Nanobody variants against a Tremellomycetes ferroxidase

Target, ferroxidase from Tremellomycetes: MTTEEYERVSERDMDTLHENLEILCEDFGQGDWEVEYSSGVMNLTIPSHGTYVINKQPPNQQIWISSPVSGPSRFDYVGSEEEGRWVHHRRPEVKLGELLDSEMREILSSEGVDGKEWAGTGLR

Starting nanobody (both chains are numbered sequentially, with no antibody scheme): QVQLVESGGGLVQAGGSLRLSCAASGYTSSIVSIGWFRQAPGKEREGVAAMFLKGGRALYADSVKGRFTISRDKGKNTVYLQMDSLKPEDTATYYCAAERLLSPDEFEEQWGQGTQVTVSS

Predicted structure:
């Protein structure tokens, strides 16, 4: 994909993720969860579990994550700009949105919070 | 170096079960995930199941959800694939693969030699 295409899809999806993680922190967090996104790097701090770092990696046209739950992973954009999804670089069955959704719901459950009303990350 | 050895393949009738093992040895602390792939004759290799070793989270291809379970021995570097309700279309060579983190921005994948699974009708 071109650099311009990568910048469009990655920024769109990072903005979507940021918005939904803000909702997670405000509506379902324990008052001390925090998310911020600046200069292509997103930090989600969950004191009981640690900090997620989710960043754009333009040289590889990827999104990278460092999860306190699952460790480091990197994702390629696969498909058209409008229908594609972020797929784990080595594990084709693993999608970024599904992974983050499941990890967040697991964390909420472990803290006794029913997160069913949280719509998820918004990523496919 | 990491080495992966699969075992547990064989011949089974449809509806039956098999349990595959993937034993990792060597510098296994560098492994971040272990997954199973399969390849049938004349077909492309496909991902089946994966486990992130930190936290033990498992993910599955849609074609095997509810039938296959990936698991790990506590304190061991062995990952299992429990395959239940097997179908003839599950016939393939099954490969174990480990993704390793060599440096903050360098990943490498190690593959096993594969184990044959044949499901007869």
């Amino acid at each position: 994909m071109t650099t311009e295409e990568y910048e469009r899809v990655s920024e769109r999806d990072m903005d979507t993720l940021h918005e939904n993680l803000e909702i997670l922190c405000e509506d379902f967090g324990q008052g001390d969860w925090e998310v911020e996104y600046s200069s292509g790097v997103m930090n989600l701090t969950i004191p009981s579990h640690g900090t997620y770092v989710i960043n754009k990696q333009p040289p590889n046209q990827q999104i990278w994550i460092s999860s306190p739950v699952s460790g480091p992973s990197r994702f390629d954009y696969v498909g058209s700009e409008e229908e594609g999804r972020w797929v784990h670089h080595r594990r084709p069955e693993v999608k970024l949105g599904e992974l983050l959704d499941s990890e967040m719901r697991e964390i909420l459950s472990s803290e006794g919070v029913d997160g069913k009303e949280w719509a998820g990350t918004g990523l496919r | 170096q990491v080495q992966l050895v699969e075992s547990g393949g064989g011949l089974v009738q449809a509806g039956g079960s098999l349990r595959l093992s993937c034993a990792a040895s060597g510098y296994t602390s560098s492994i971040v995930s272990i997954g199973w792939f399969r390849q049938a004759p004349g077909k492309e290799r496909e991902g089946v199941a994966a486990m992130f070793l930190k936290g033990g989270r498992a993910l599955y291809a849609d074609s095997v959800k509810g039938r296959f379970t990936i698991s790990r021995d506590k304190g061991k570097n062995t990952v299992y694939l429990q395959m239940d309700s097997l179908k003839p279309e599950d016939t393939a060579t099954y490969y174990c693969a480990a993704e390793r983190l060599l440096s903050p921005d360098e990943f490498e994948e190690q593959w096993g030699q594969g184990t044959q699974v044949t499901v007869s009708s």

All structures and binding outcomes here come from computation, and none has been measured.

Against the target, the R57G variant is predicted to perform on a par with the starting design, which remains the current lead. Arg57 in CDR2 reaches a target helix, where it hydrogen-bonds to Ser102, lies against Glu103 and forms a salt bridge with Glu106. Glycine gives up nearly all of this. Elsewhere some contacts lapse and others form, including a salt bridge from binder Asp62 to target Arg85. Either these compensate or the helix contacts contribute little.

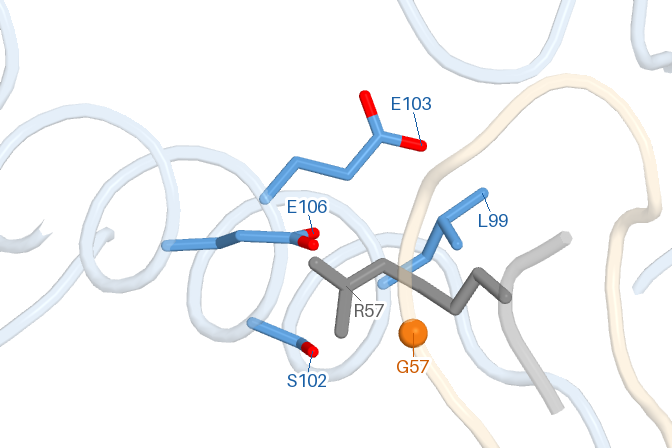
R57G beside target Leu99, Ser102, Glu103 and Glu106, with the old side chain gray, the new one orange and the target's residues blue. The close-ups each come from a single predicted structure, whose polar contacts are dashed; only those that persist from model to model count as bonds in the text.

After G35A/F52L, the predicted affinity is higher, and this variant becomes the current lead. Gly35 in CDR1 only grazes the target's loop residue Arg91, whereas the methyl group of alanine rests against it. In CDR2, Leu52 keeps the phenylalanine's contacts with target Ser70 and Leu99 but loses His88 and Val94. Binder Gly55 also gains a backbone hydrogen bond to target Val69. This variant alone cannot divide the credit between the mutations.

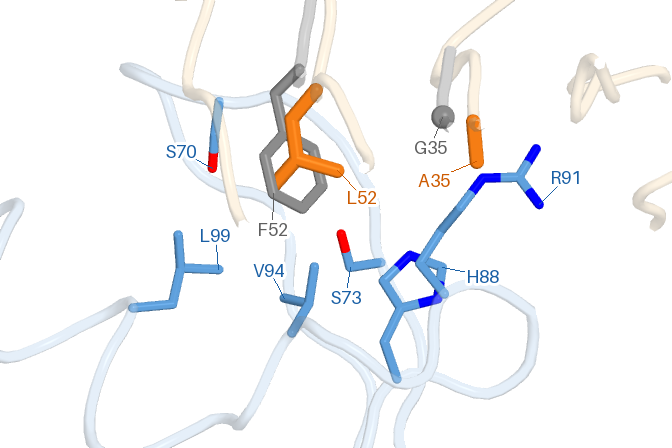
G35A/F52L with target Ser70, Ser73, His88, Arg91, Val94 and Leu99.

In the computational screen, S33N/D105G is predicted to weaken binding sharply, and it is dropped. In the current lead, Ser33 of CDR1 hydrogen-bonds to target Arg91, and Asp105 of CDR3 lies against target Trp64. Asparagine needs more room than serine, while glycine removes a side chain and can loosen a loop. The variant has no reliably modelled position on the target, so neither mutation can be singled out.

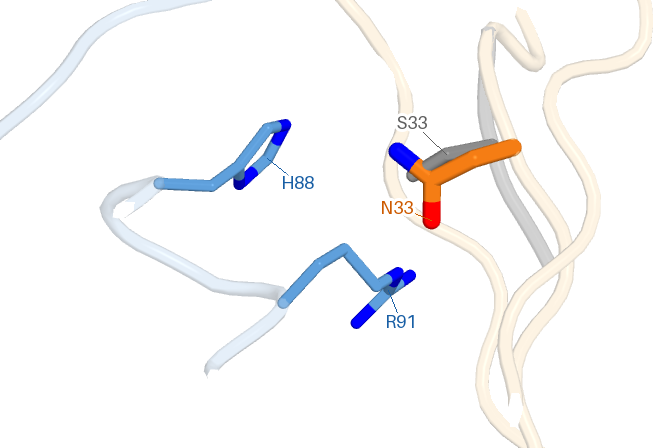
S33N near target His88 and Arg91, with the variant laid onto the earlier design's pose.

The predicted effect of A35G, judged against the current lead, is a large reduction in binding, so Ala35 stays. Without the methyl group, the residue once more hardly reaches target Arg91. Binder Glu109 trades its salt bridge with Arg91 for one with target Arg90, and the backbone bond from binder Gly55 to target Val69 disappears. This reversal isolates position 35 and suggests that alanine drove the earlier gain, perhaps by filling a small gap and steadying Arg91.

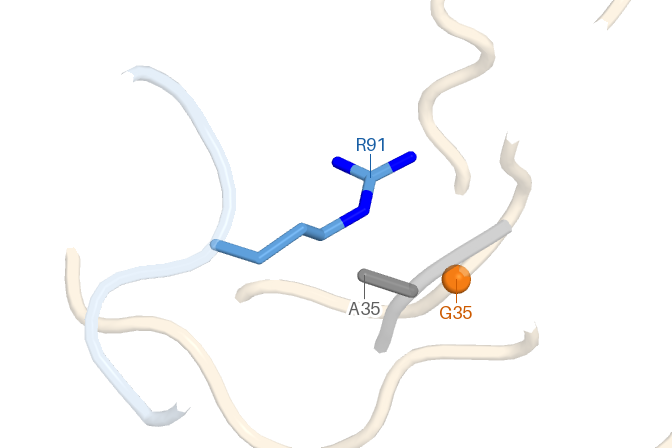
A35G beside target Arg91.

The S33N/K54L variant is predicted to perform far worse than the current lead and is set aside. Along with the change to binder Ser33, it replaces Lys54 of CDR2, which lies along Pro68, Ser70 and Gly71 in a target loop. Leucine is shorter, branched and uncharged, and may suit the exposed backbone there less well. No dependable complex emerges to test that idea.

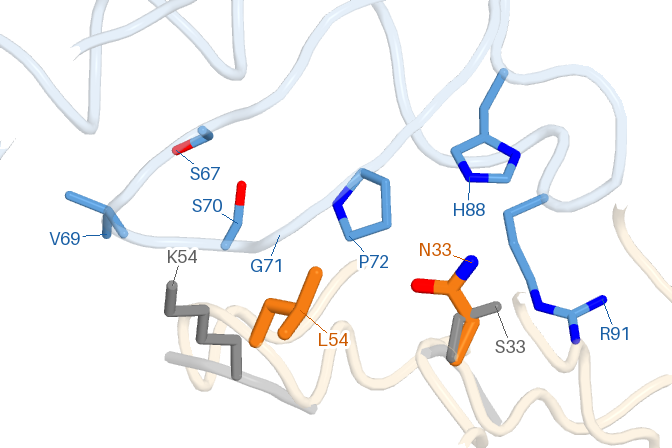
S33N/K54L with target Ser67, Val69, Ser70, Gly71, Pro72, His88 and Arg91, the variant laid onto the earlier design's pose.

With K54I/D105W, the expected affinity is much lower, and the current lead stands. Isoleucine replaces the flexible lysine along the target's Pro68 to Gly71 loop, and a bulky indole replaces the small aspartate beside target Trp64. The binding geometry is again uncertain. Both hydrophobic replacements of binder Lys54 have fared poorly, though each came with a second mutation.

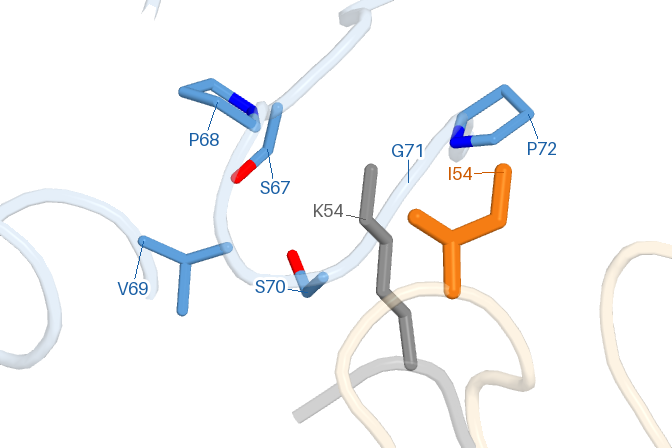
K54I with target Ser67, Pro68, Val69, Ser70, Gly71 and Pro72.

The screen predicts that S33L/E99R greatly weakens binding, and neither mutation is kept. The side chain of Leu33 cannot hydrogen-bond to target Arg91 as serine does. Glu99 in CDR3 forms a salt bridge with target Arg74 and touches target Arg90, so an arginine here puts positive charge among positive charges. Repulsion is a plausible cause, but the variant cannot be placed with confidence.

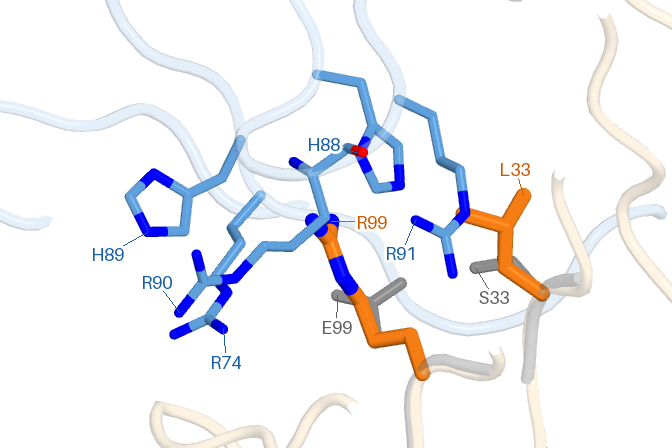
S33L/E99R with target Arg74, His88, His89, Arg90 and Arg91, the variant laid onto the earlier design's pose.

Judged against the current lead, L52Y/D105N brings a steep reduction in computed binding and is discarded. Binder Leu52 sits against target Ser70 and Leu99. The site held phenylalanine at the start, so a ring can fit, but tyrosine adds a hydroxyl that may lack room or a partner. Asn105 removes a negative charge beside target Trp64. With no trustworthy pose, the cause stays open.

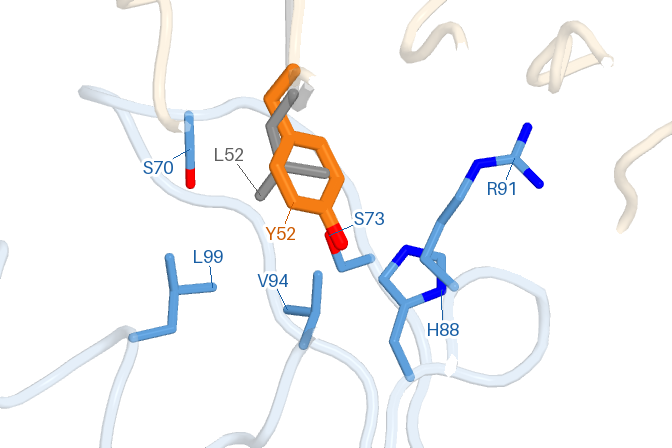
L52Y among target Ser70, Ser73, His88, Arg91, Val94 and Leu99, with the variant laid onto the earlier design's pose.

The L59I form is modelled to perform better than the current lead and takes its place. Leu59 in CDR2 touches target Val94, and isoleucine keeps that contact while also reaching target Glu93. The two side chains are the same size, so the gain probably comes from shape, with the branch nearer the backbone fitting this loop more closely.

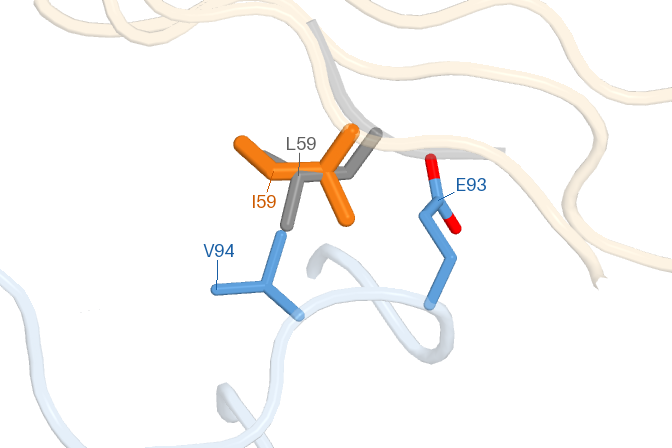
L59I against target Glu93 and Val94.

After S33N/L52F, the computed affinity is higher, and both mutations enter the current lead. Asn33 keeps a hydrogen bond to target Arg91 and now also presses against it. Phe52 recovers target His88 and Val94 while holding Ser70 and Leu99. A few contacts go, among them the backbone bond from binder Ala97 to target Arg91. The individual contributions are unresolved, but Asn33 is evidently acceptable here. Its earlier poor showings may reflect the accompanying mutations or the different residues then at binder positions 52 and 59.

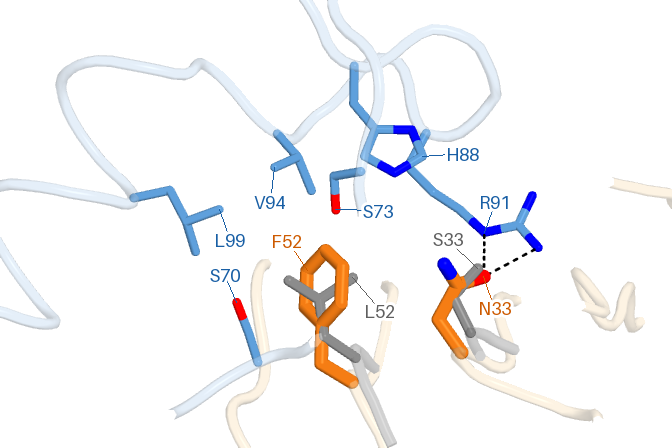
S33N/L52F with target Ser70, Ser73, His88, Arg91, Val94 and Leu99.

In the screen, I59F/F107W is predicted to strengthen binding, and it becomes the current lead. Phe59 retains target Glu93 and Val94 and extends to Leu99, covering more of this hydrophobic patch. In CDR3, Trp107 meets the same target residues as phenylalanine did, Pro72 and Arg74, with a broader ring that suits stacking on proline and arginine. Binder Ala49 also regains its backbone hydrogen bond to target Glu93. Either larger side chain could account for the gain.

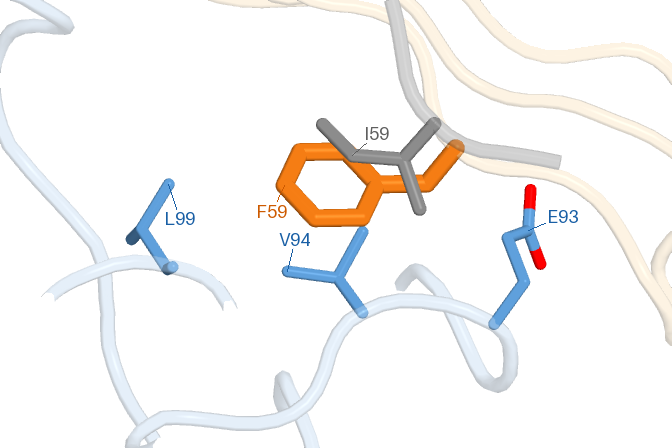
I59F against target Glu93, Val94 and Leu99.

The modelled effect of D105N on binding is neutral, so the current lead keeps Asp105. By now the aspartate only brushes target Trp64, and asparagine makes fuller contact without apparent benefit. The charge seems dispensable in this setting. That points toward Tyr52 as the problem in L52Y/D105N, although the rest of the binder has changed since then.

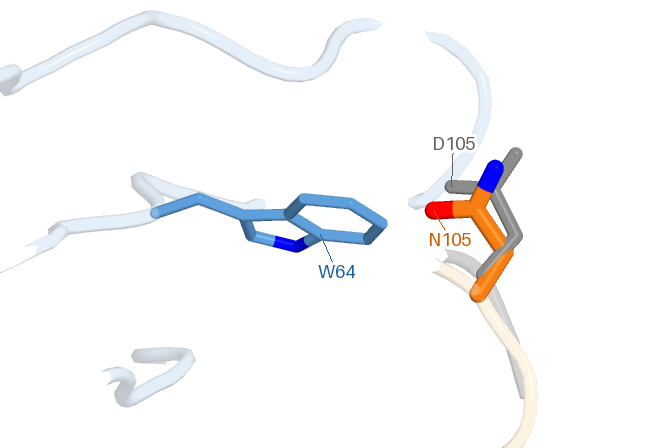
D105N beside target Trp64.

Against the target, V32Y/W107Y is expected to perform much worse than the current lead, and it is not adopted. Val32 in CDR1 touches target Pro72, while tyrosine spreads over Ser70, Gly71 and Pro72 and hydrogen-bonds to their backbone. Tyr107 keeps target Arg74 but loses Pro72, and the bond from binder Ala49 to target Glu93 is lost too. The new hydrogen bonds do not rescue the variant. One reading is that the large residue at 32 crowds the region where Trp107 fitted well, but the two mutations are not separated.

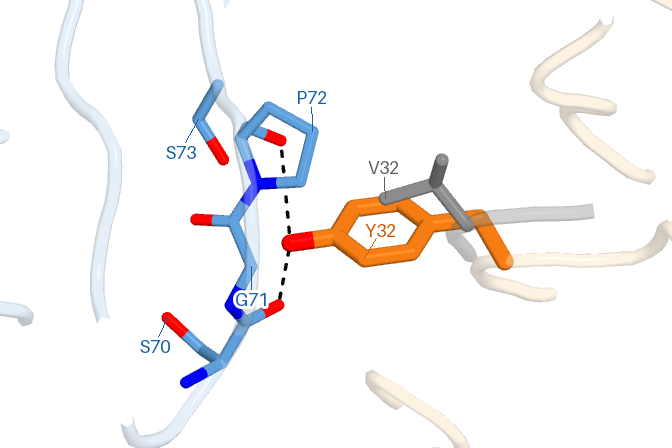
V32Y with target Ser70, Gly71, Pro72 and Ser73.

After R57K, the predicted affinity is about the same, and Arg57 is retained. Lysine reproduces the hydrogen bond to target Ser102 and the salt bridge with Glu106, and also touches Glu103. Since glycine was neutral here as well, the position appears to have little influence despite its well-matched charge.

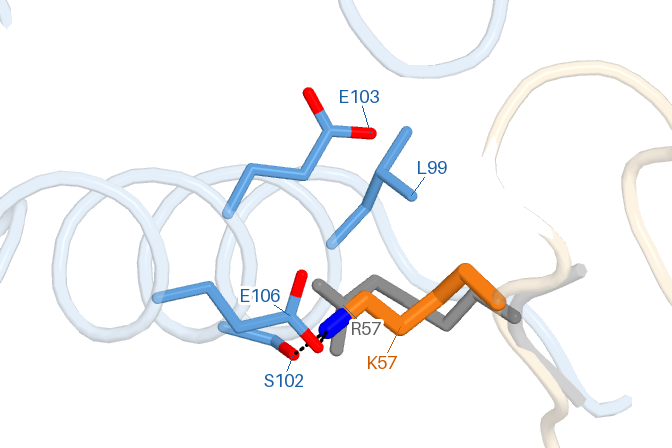
R57K with target Leu99, Ser102, Glu103 and Glu106.

The screen predicts that E99I/L101N weakens binding substantially, leaving the current lead unchanged. Ile99 touches target Arg90 and Arg91 but cannot form the glutamate's salt bridge with Arg74. Asn101, also in CDR3, still meets target Pro72, now with a polar amide in place of leucine. Contacts shift elsewhere too, with binder Phe52 leaving target His88 and binder Lys54 leaving target Ser70. Loss of the salt bridge would fit both this result and S33L/E99R, though Glu99 is never changed alone.

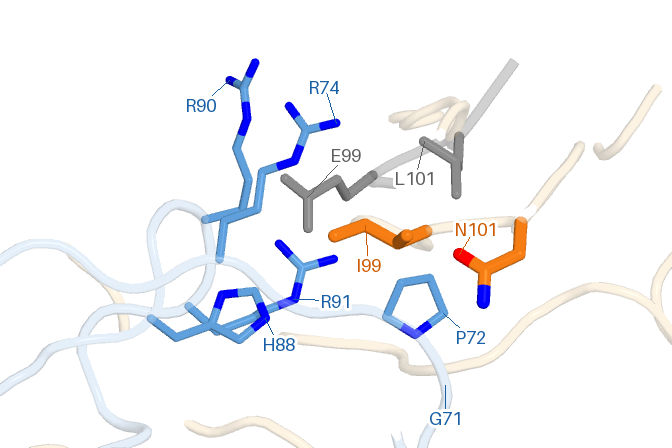
E99I/L101N with target Gly71, Pro72, Arg74, His88, Arg90 and Arg91.

The best design overall carries S33N/G35A/L59F/F107W, with position 52 back at its original phenylalanine. It is predicted to bind far better than the starting nanobody, and its interface is modelled with confidence.

Final sequence: QVQLVESGGGLVQAGGSLRLSCAASGYTSSIVNIAWFRQAPGKEREGVAAMFLKGGRAFYADSVKGRFTISRDKGKNTVYLQMDSLKPEDTATYYCAAERLLSPDEWEEQWGQGTQVTVSS

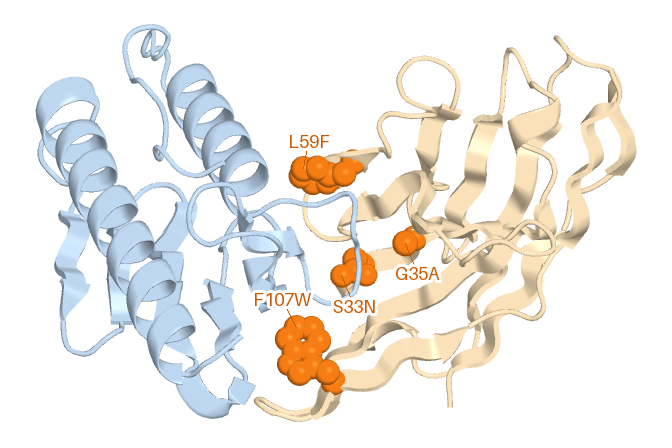
The whole final complex, with the target pale blue, the binder pale orange and the side chains that differ from the start as orange spheres.

The predictions favor a binder that fits closely around the target's Arg90 to Val94 loop. At target Arg91, they favor alanine over glycine at binder position 35, the clearest single effect, along with a small hydrogen-bonding residue at 33 and a salt bridge from Glu109. Binder Ala49 and Ala50 make backbone hydrogen bonds with target Glu93. Around target Val94 and Leu99, the preference is for hydrophobic side chains at binder positions 52 and 59, with phenylalanine at both in the best design. Target Pro72 is met by binder Val32, Leu101 and Trp107, and target Arg74 by that same tryptophan and the acidic Glu99. Binder position 57 is tolerant, and 105 accepts asparagine as well as aspartate.

The predictions argue against glycine at binder position 35. On the weaker evidence of paired mutations, they also disfavor removing or reversing the charge at 99, hydrophobic replacements at 33 or 54, asparagine at 101, glycine or tryptophan at 105, and tyrosine at 32, 52 or 107.